Substitutions in an antibody Fv modelled against a Cyanovirin-N domain-containing protein

The target was a Cyanovirin-N domain-containing protein from Hypocreomycetidae: MHFTSITAVVLATLATGTQAWQVTAYNNVGNCKANRQSTYRIISGAGNNEACINFSGGNANTKCTEYLNGGTSNRGCNGGFDVRSMIQEAGNCIVYDSPNCGGRYQDSNGPTNRACASLERYKWGNIKSFKCRGCKNRTPYYEV

The starting Fv, with heavy (HC) and light (LC) chains each numbered sequentially, was: VH: EVQLVESGGGLVQPGGSLRLSCAASGFTIEDSSIHWVRQAPGKGLEWVGLIWPSVGGPIYDPKFQDRATISADNSKNTAYLQMNSLRAEDTAVYYCARDLVHFLAYWGQGTLVTVSS VL: DIQMTQSPSSLSASVGDRVTITCRASRDIDDWLNWYQQKPGKAPKVLIYYADDLEEGVPSRFSGSGSGTDYTLTISSLQPEDFATYYCLQDYDTRLTFGQGTKVEIK

The two are predicted to dock like this:
């Protein structure tokens, strides 16, 4: 803590300027425009959790929920999951065409809110892994 | 099956407050974007705001920013809309709705709030 | 914020008529445009999402088209149950915006 900083006081919680990240990963659509047959996972983590995330079962220090039939039911994230497209709902992310954040990659942040990441438009196949970090909210999407 | 049920409507005097509930079943609101939409008699649909508890929020239409509060109680699977400093033009049916993969797919039946002296 | 201009505000039509309703966004919304039908005393019901995808159970006489800033809802042959108010909604932005609505009345 800087002894001359009042801001540290108020908000020594101000490491809170790094917010949780969240993504929606879609199984059966390449354009993030899911339908009532879609299966998708919502995955989130602390803003400082920049670990590589695979689409296996649980990943340490993340929350994951798998939604079925366009969101009408849900379950825990068990086993592998094919991802054709992904939207970051919060945070800054990179998507990879190989497990363990290997291979070719794309910044998922796009030029607009709700930018859809899809590696198949480059003919790279599915998204196999990703990593994110939190950010201060400077967009209209969600503010913290 | 997914259901949303609004409650807490009724008659309120000008300058008063309302607190509406949106009880959800068949899904977990913590992982969902829950929206409030209102409709004055004979008028169009008007978006009030949203909450997505696991991501963030609430987010409001600017015209409600300074007198509306949207919140959620995840243990009760319920979202809330509080509005203060009510006026006659706040008379409306208030709906809650669930965003399903980027469109409002599930709506409650609405609860009527009447602001009248 | 994104403004949605819907037209006409109302129209009168006969059963069997082709009805066209338009919605213009104040910026490109990349097909994040939905159409809703609302009957008196009822909650809105989604007809079309992503500009042109028909919701399950919606009759095929309903169709959506358009891109960018200009979107259209078409009813190819109006039926008695189609007399209602129709709304477009953009969800490109987190702050959602409805069009003003189009009331379709029996002539």
């Amino acid at each position: 803590m800087h002894f001359t900083s009042i801001t540290a006081v108020v908000l020594a919680t101000l490491a809170t300027g790094t917010q949780a990240w969240q993504v929606t990963a879609y199984n059966n659509v390449g354009n993030c425009k899911a339908n009532r047959q879609s299966t998708y996972r919502i995955i989130s983590g602390a803003g400082n959790n920049e670990a590589c995330i695979n689409f296996s079962g649980g990943n340490a220090n993340t929350k994951c929920t798998e939604y079925l039939n366009g969101g009408t039911s849900n379950r825990g994230c068990n086993g592998g999951f094919d991802v054709r497209s992904m939207i970051q709902e919060a945070g800054n992310c990179i998507v990879y065409d190989s497990p363990n954040c290997g291979g070719r990659y794309q910044d998922s942040n796009g030029p607009t809110n709700r930018a859809c990441a899809s590696l198949e438009r480059y003919k790279w196949g599915n998204i196999k892994s990703f990593k994110c970090r939190g950010c201060k909210n400077r967009t209209p999407y969600y503010e913290v | 099956e997914v259901q949303l049920v609004e409650s807490g409507g009724g008659l309120v005097q000008p300058g008063g407050s309302l607190r509406l509930s949106c009880a959800a079943s068949g899904f977990t609101i913590e992982d969902s974007s829950i929206h409030w939409v209102r409709q004055a008699p004979g008028k169009g649909l008007e978006w009030v705001g949203l909450i997505w508890p696991s991501v963030g929020g609430p987010i409001y239409d600017p015209k409600f920013q300074d007198r509306a509060t949207i919140s959620a109680d995840n243990s009760k699977n319920t979202a809330y809309l509080q509005m203060n400093s009510l006026r006659a033009e706040d008379t409306a049916v208030y709906y809650c709705a669930r965003d399903l993969v980027h469109f409002l797919a599930y709506w409650g039946q609405g609860t009527l709030v009447t602001v009248s002296s | 914020d994104i403004q949605m201009t819907q037209s006409p505000s109302s129209l009168s039509a006969s059963v069997g008529d082709r009805v066209t309703i338009t919605c213009r966004a104040s910026r490109d919304i990349d097909d994040w445009l939905n159409w809703y039908q609302q009957k008196p005393g009822k909650a809105p019901k989604v007809l079309i999402y992503y500009a042109d995808d028909l919701e399950e159970g919606v009759p095929s006489r309903f169709s959506g088209s358009g891109s960018g800033t200009d979107y259209t809802l078409t009813i190819s042959s109006l039926q008695p149950e189609d007399f209602a108010t129709y709304y477009c909604l953009q969800d490109y932005d987190t702050r959602l915006t409805f069009g003003q609505g189009t009331k379709v009345e029996i002539k």

All structures and binding outcomes described here were computed, and none was measured experimentally.

The first mutant, LC Y49S, replaced a framework tyrosine that only grazed target Ala34 and Asn35. It was a poorer predicted binder than the starting design, which remained the incumbent. No reliable complex was obtained. The faint original contacts do not explain this, although a small polar serine may give neighbouring loops less support than a bulky residue.

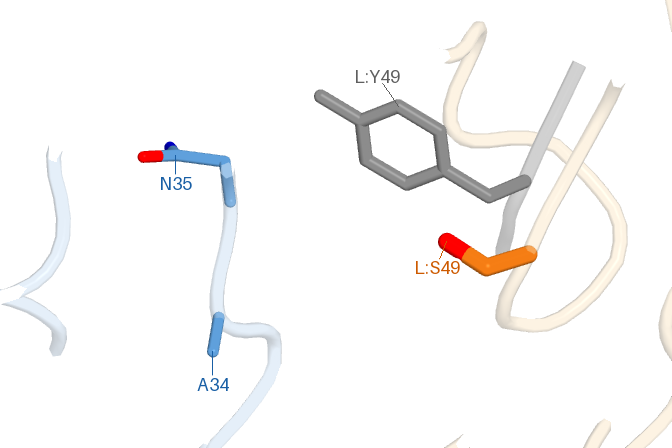
LC Y49S near target Ala34 and Asn35, with the old side chain in gray, the new one in orange and target residues in blue. Only one of the repeated predictions is pictured each time, with dashes for its possible hydrogen bonds; some don't hold up in repeat predictions, and the text doesn't count them.

HC L100R altered a CDR-H3 leucine that lay against target Gly70 and Gly71. The result was a poorer predicted binder, and the incumbent stayed. Its placement was uncertain. Glycines expose backbone to close contact, which may suit leucine better than a long, charged arginine.

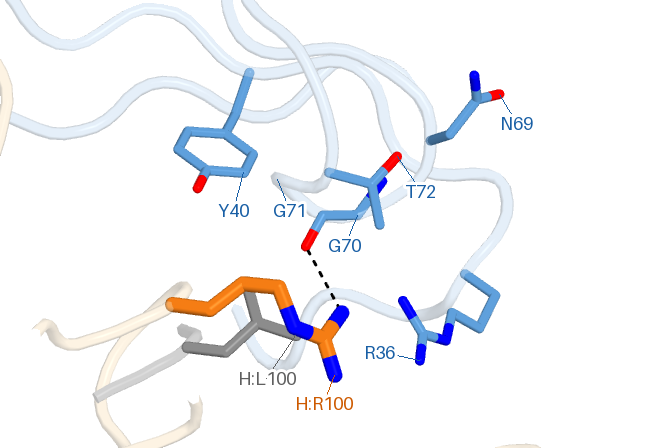
HC L100R with target Arg36, Tyr40, Gly70 and Gly71.

HC L50F + HC S54N changed two CDR-H2 residues. Leu50 had no lasting target contact, while Ser54 hydrogen-bonded to target Gln22. This mutant was also a poorer predicted binder and was dropped. It could not be positioned reliably. Both side chains grew, so either might have crowded the loop.

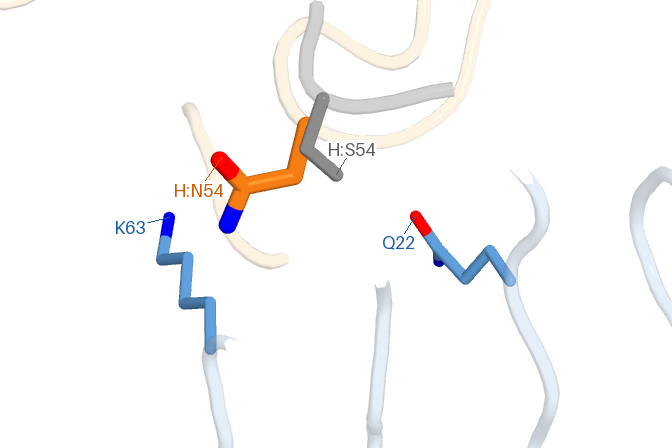
HC S54N, overlaid on the incumbent's pose, with target Gln22 and Lys63.

In HC V55W + LC D31Q, the CDR-H2 valine had rested on target Gln22, and the CDR-L1 aspartate had brushed target Lys33. The pair gave a poorer predicted binder and was not kept. No dependable binding geometry emerged. Tryptophan may have been too large beside the Gln22 strand, but its effect was not isolated.

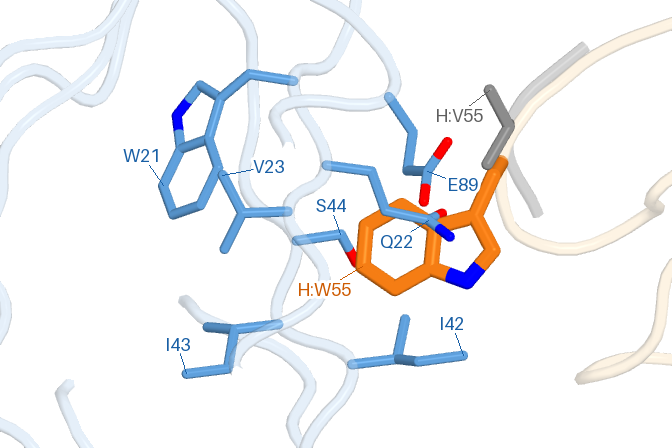
HC V55W, overlaid on the incumbent's pose, with target Trp21, Gln22, Ile42 and Ser44.

HC V101R + LC D91S involved both CDR3 loops. HC Val101 sat against target Tyr26, Ala34 and Tyr40, and the backbone of LC Asp91 hydrogen-bonded to target Arg114. The mutant was neither a better nor a poorer predicted binder, so the incumbent stood. HC Arg101 lay along target Ala34, Asn35 and Gly70, close to the like charge of target Arg36. LC Ser91 kept the backbone bond, while LC Glu55 stopped leaning on Arg36. The new contacts may simply have balanced the lost aromatic contacts and the repulsion.

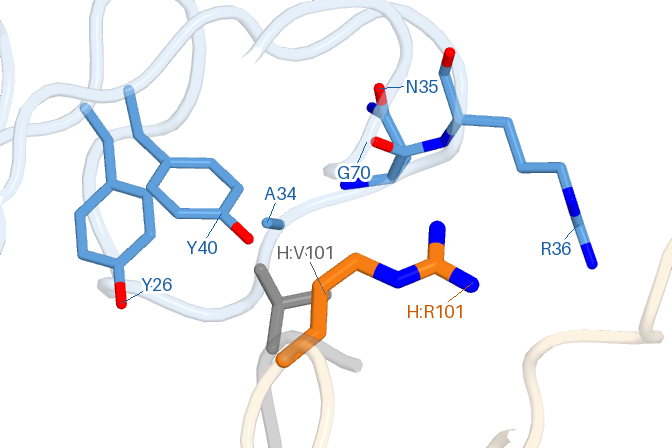
HC V101R with target Tyr26, Ala34, Asn35, Arg36, Tyr40 and Gly70.

HC D31P + HC W52F + HC V55I came next. In CDR-H1, Asp31 formed a salt bridge with target Lys63, hydrogen-bonded to target Thr65 and Tyr67, and lay against the latter. In CDR-H2, Trp52 contacted target Glu89 and Val55 contacted target Gln22. The mutant was a better predicted binder and became the incumbent. The Fv settled differently, with Pro31 against Thr65 and Tyr67, Phe52 just reaching Gln22, and Ile55 covering Gln22 and target Ala20. HC Val101 gained target Gly70, while HC Ser54 lost its bond to Gln22. Nonpolar contact with these strands may have outweighed the lost polar bonds, though no single substitution could be credited.

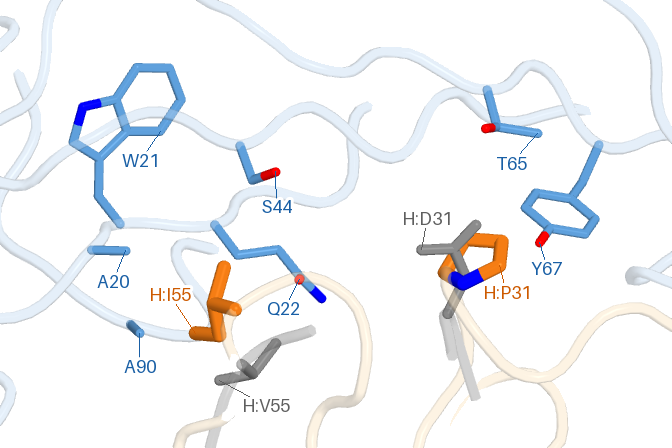
HC V55I + HC D31P with target Ala20, Gln22, Thr65 and Tyr67.

HC H102D + LC Y92T replaced two rings in the CDR3 loops. HC His102 hydrogen-bonded to target Tyr26 and Arg114 and nestled against Tyr26 and target Ile87, while LC Tyr92 rested on target Thr112. This was a much poorer predicted binder and was discarded. The complex was poorly defined. Aspartate might seem a natural partner for Arg114, but it lacks a ring to cover the nonpolar surface nearby. The smaller LC residue may also have contributed.

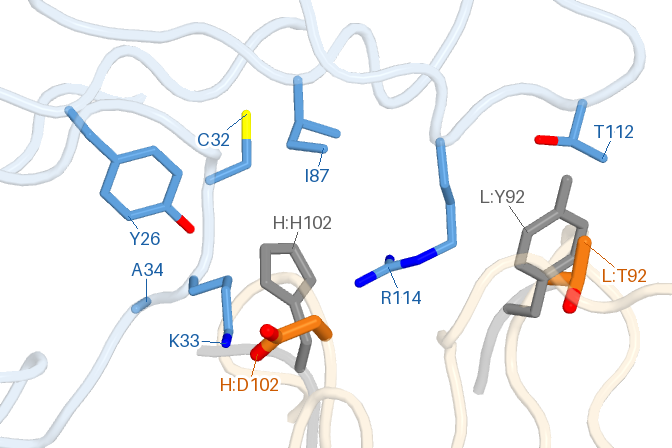
HC H102D + LC Y92T with target Tyr26, Ile87, Thr112 and Arg114.

HC H102D + LC T94E paired the same histidine replacement with a change at a CDR-L3 threonine that lightly touched target Glu89, Asn113 and Tyr141. The incumbent was retained, as the mutant was a poorer predicted binder. Again there was no trustworthy placement. The shared substitution cast suspicion on losing His102, but it was never tested alone, and either new carboxylate could have been repelled by Glu89.

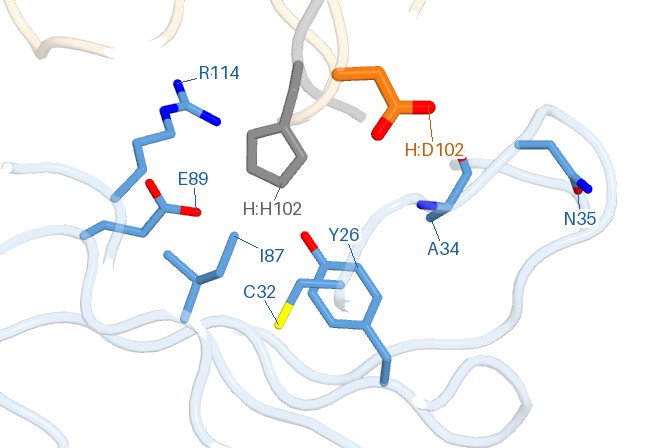
HC H102D, overlaid on the incumbent's pose, with target Tyr26, Ile87, Glu89 and Arg114.

HC P53T changed a CDR-H2 proline that made no persistent contact with the target. It produced a much better predicted binder, which took over as the incumbent. Thr53 likewise stayed clear of the target. Elsewhere, HC Pro31 gained target Ile42, HC Arg98 lost its bond to the target Gly71 backbone, and HC Leu100 and LC Tyr50 lost close contact with target Gly70 and Ala34, respectively. These changes do not account for so large a gain. Removing proline's backbone constraint may have let the loop sit more favorably.

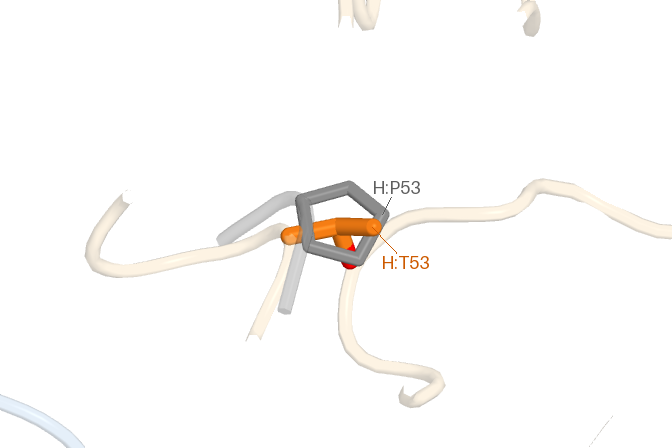
HC P53T, with no target residue near enough to be drawn.

HC I55V + LC D31A shortened the isoleucine, which now lay against target Ala20 and Trp21, and an aspartate that skimmed target Lys33. A much poorer predicted binder resulted, and it was rejected. HC Val55 reached only Ala20, LC Ala31 had no stable contact, and the Fv moved. HC Arg98 and Leu100 regained the target Gly70–Gly71 loop, and HC Tyr106 bonded to target Arg36. However, HC Ser54 lost a backbone bond to target Lys63, and LC Asp30 and Trp32 lost their hold on Lys33. Less coverage of Trp21, less negative charge near Lys33, or both may have been responsible.

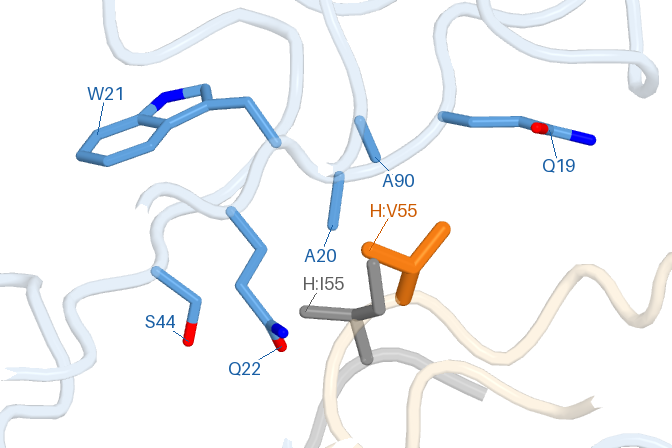
HC I55V with target Ala20, Trp21 and Gln22.

HC P31F + HC I55V + LC T94D shortened the same isoleucine again. It also replaced the proline seated on target Ile42, Thr65 and Tyr67, and the threonine at the fringe of target Glu89, Asn113 and Arg114. This too was a much poorer predicted binder, leaving the incumbent in place. Its binding mode was unresolved. The recurrence of I55V was consistent with a preference for isoleucine, but an oversized phenylalanine or an acid near Glu89 could also have mattered.

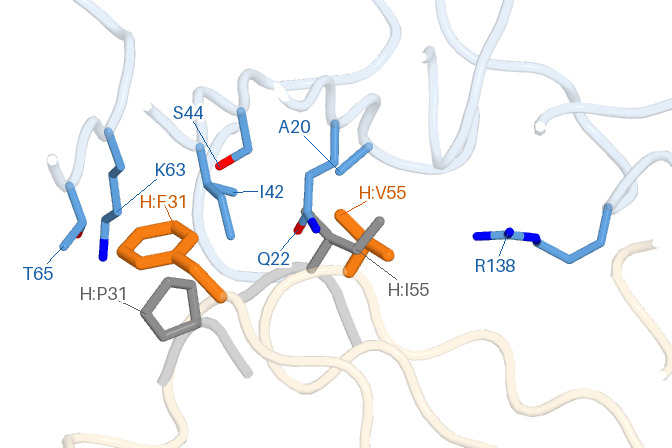
HC P31F + HC I55V with target Ala20, Gln22, Ile42 and Thr65.

HC G56N + HC G57A replaced adjacent CDR-H2 glycines. Gly56 had no regular target partner, and Gly57 made only glancing contact with target Tyr141. The mutant proved a better predicted binder and was carried forward. Asn56 remained off the target, while Ala57 met target Gln19. In CDR-H3, Arg98 regained its bond to the target Gly71 backbone, Leu100 regained target Gly70, and His102 settled against target Tyr26. LC Trp32 lost contact with target Ile87. A less flexible loop may have helped, although the two substitutions were not separated.

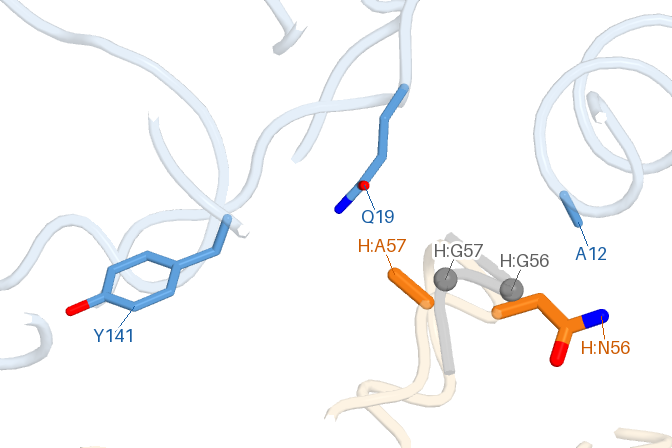
HC G57A + HC G56N with target Ala12, Gln19 and Tyr141.

HC V101R + LC D91S was then applied to this incumbent. HC Val101 now contacted target Ala34, Asn35, Tyr40 and Gly70, and LC Asp91 only just reached target Arg114. This time the pair made a better predicted binder and was adopted. HC Arg101 lay against Ala34 and Gly70 and hydrogen-bonded to both backbones, despite remaining near target Arg36. LC Ser91 formed a backbone bond to Arg114. HC His102 gained a hydrogen bond and close contact with target Glu89, and LC Trp32 returned to target Ile87, while the CDR-H3 contacts gained in the preceding mutant were lost. The intervening substitutions may have positioned the arginine to reach backbone carbonyls, which would explain why the same pair had earlier been neutral.

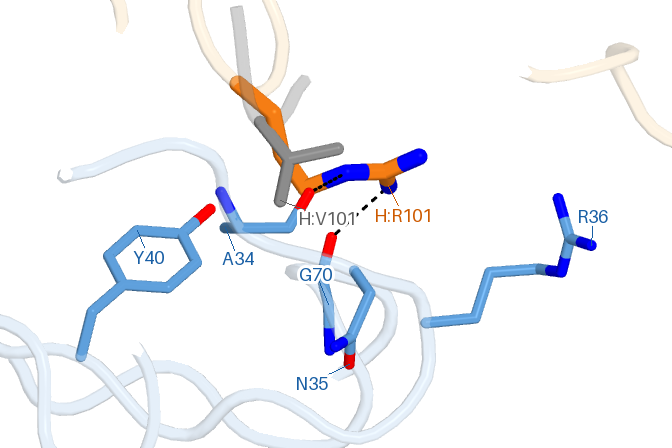
HC V101R with target Ala34, Asn35, Arg36, Tyr40 and Gly70.

LC Y49F removed the hydroxyl from the framework tyrosine, which by now hydrogen-bonded to target Arg36. The mutant was about as good a predicted binder as the incumbent, which was kept. Phe49 retained only slight contact with Arg36, and HC Arg101 was no longer close to that charge. The hydrogen bond was either worth little or offset by reduced repulsion.

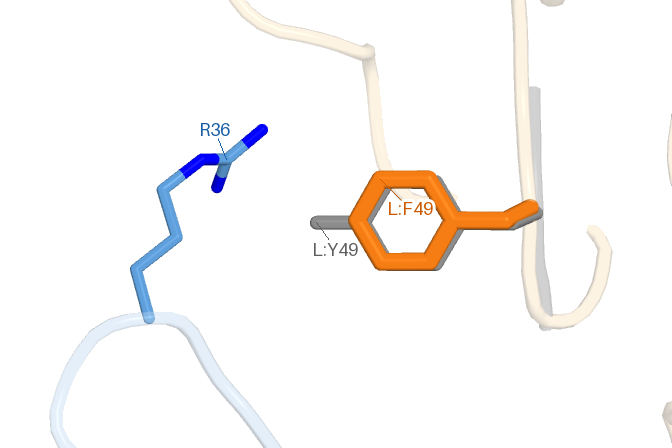
LC Y49F with target Arg36.

LC Y49L removed the ring as well as the bond to target Arg36. This gave a comparable predicted binder, and the incumbent again remained. Leu49 had no consistent target contact. LC Glu56 moved against Arg36, HC Arg101 was again farther from it, and HC His102 lost its bond to target Tyr26. Together with the serine and phenylalanine mutants, this suggested that hydrophobic bulk mattered more than a specific contact, although serine was tested in an earlier background.

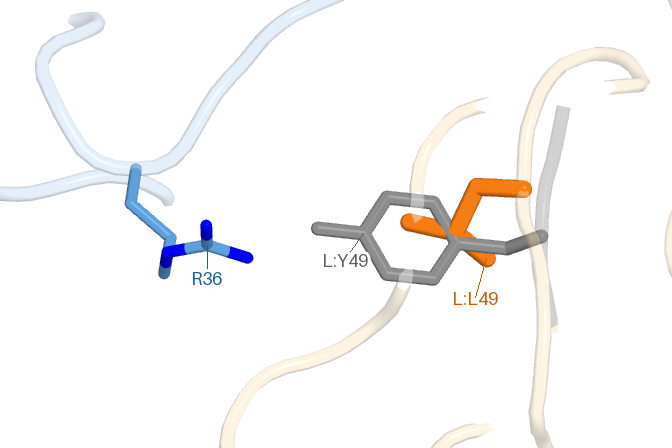
LC Y49L with target Arg36.

HC L100Y + LC W32I changed the leucine resting on target Gly71 and a CDR-L1 tryptophan spanning target Cys32, Lys33 and Ile87. The mutant was a much poorer predicted binder and was set aside. HC Tyr100 kept Gly71 and added a hydrogen bond to the target Gly70 backbone, but LC Ile32 reached only Lys33. Losing the broad indole surface was a plausible cause, though the larger residue at HC 100 could also have been unfavorable.

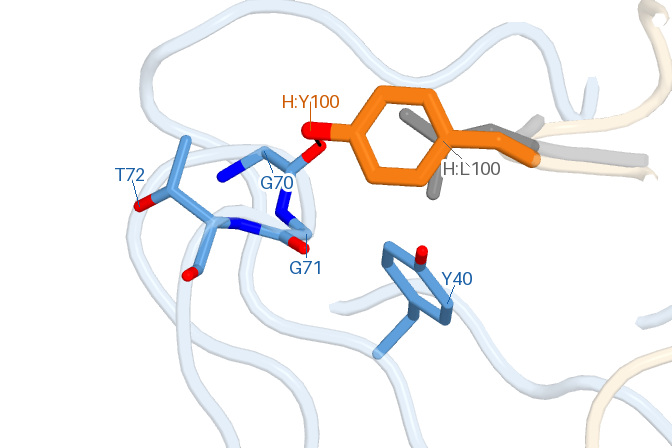
HC L100Y with target Tyr40, Gly70, Gly71 and Thr72.

The best design combined HC D31P + W52F + P53T + V55I + G56N + G57A + V101R with LC D91S. It was a much better predicted binder than the starting Fv and had a confidently modelled interface.

Its sequence was: VH: EVQLVESGGGLVQPGGSLRLSCAASGFTIEPSSIHWVRQAPGKGLEWVGLIFTSINAPIYDPKFQDRATISADNSKNTAYLQMNSLRAEDTAVYYCARDLRHFLAYWGQGTLVTVSS VL: DIQMTQSPSSLSASVGDRVTITCRASRDIDDWLNWYQQKPGKAPKVLIYYADDLEEGVPSRFSGSGSGTDYTLTISSLQPEDFATYYCLQSYDTRLTFGQGTKVEIK

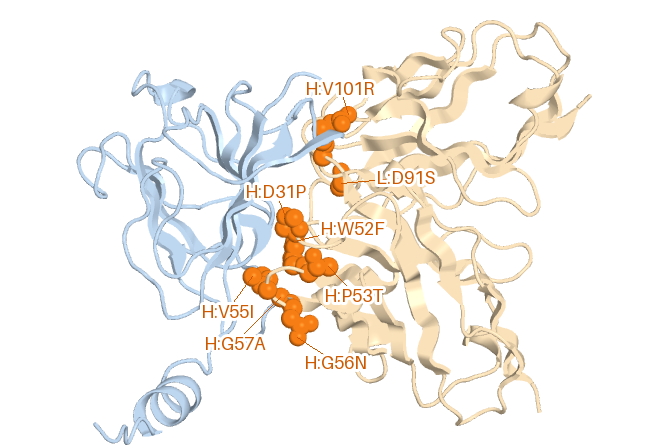
The final complex, with the target in pale blue, the binder in pale orange and side chains that differ from the start as orange spheres.

On the target's strands, the predictions favored a compact nonpolar residue at HC 31 against Ile42, Thr65 and Tyr67, with acidic HC Glu30 paired to Lys63. In CDR-H2, they favored isoleucine at HC 55 over target Ala20 and Trp21, phenylalanine at HC 52 against target Glu89, threonine rather than proline at HC 53, and Asn-Ala in place of the glycine pair. In CDR-H3, the preferred design had Asp99 paired with target Arg114, Leu100 on target Gly71, and the polar ring of His102 among target Tyr26, Glu89 and Arg114. Arginine at HC 101, bonding to the target Ala34 and Gly70 backbones, was favored together with LC Ser91, and only after the other substitutions were in place.

On the light chain, the predictions favored keeping aromatic Trp32 and Tyr50 and acidic Asp30 around the target Cys32–Ala34 loop, Tyr92 against target Pro111 and Thr112, and a bulky hydrophobic residue at position 49. They argued against serine at LC 49 and arginine at HC 100. With less certainty, because the substitutions came in combinations, they also disfavored acids at HC 102 or LC 94, large rings at HC 31, 55 or 100, a return to valine at HC 55, and smaller side chains at LC 32 or 92.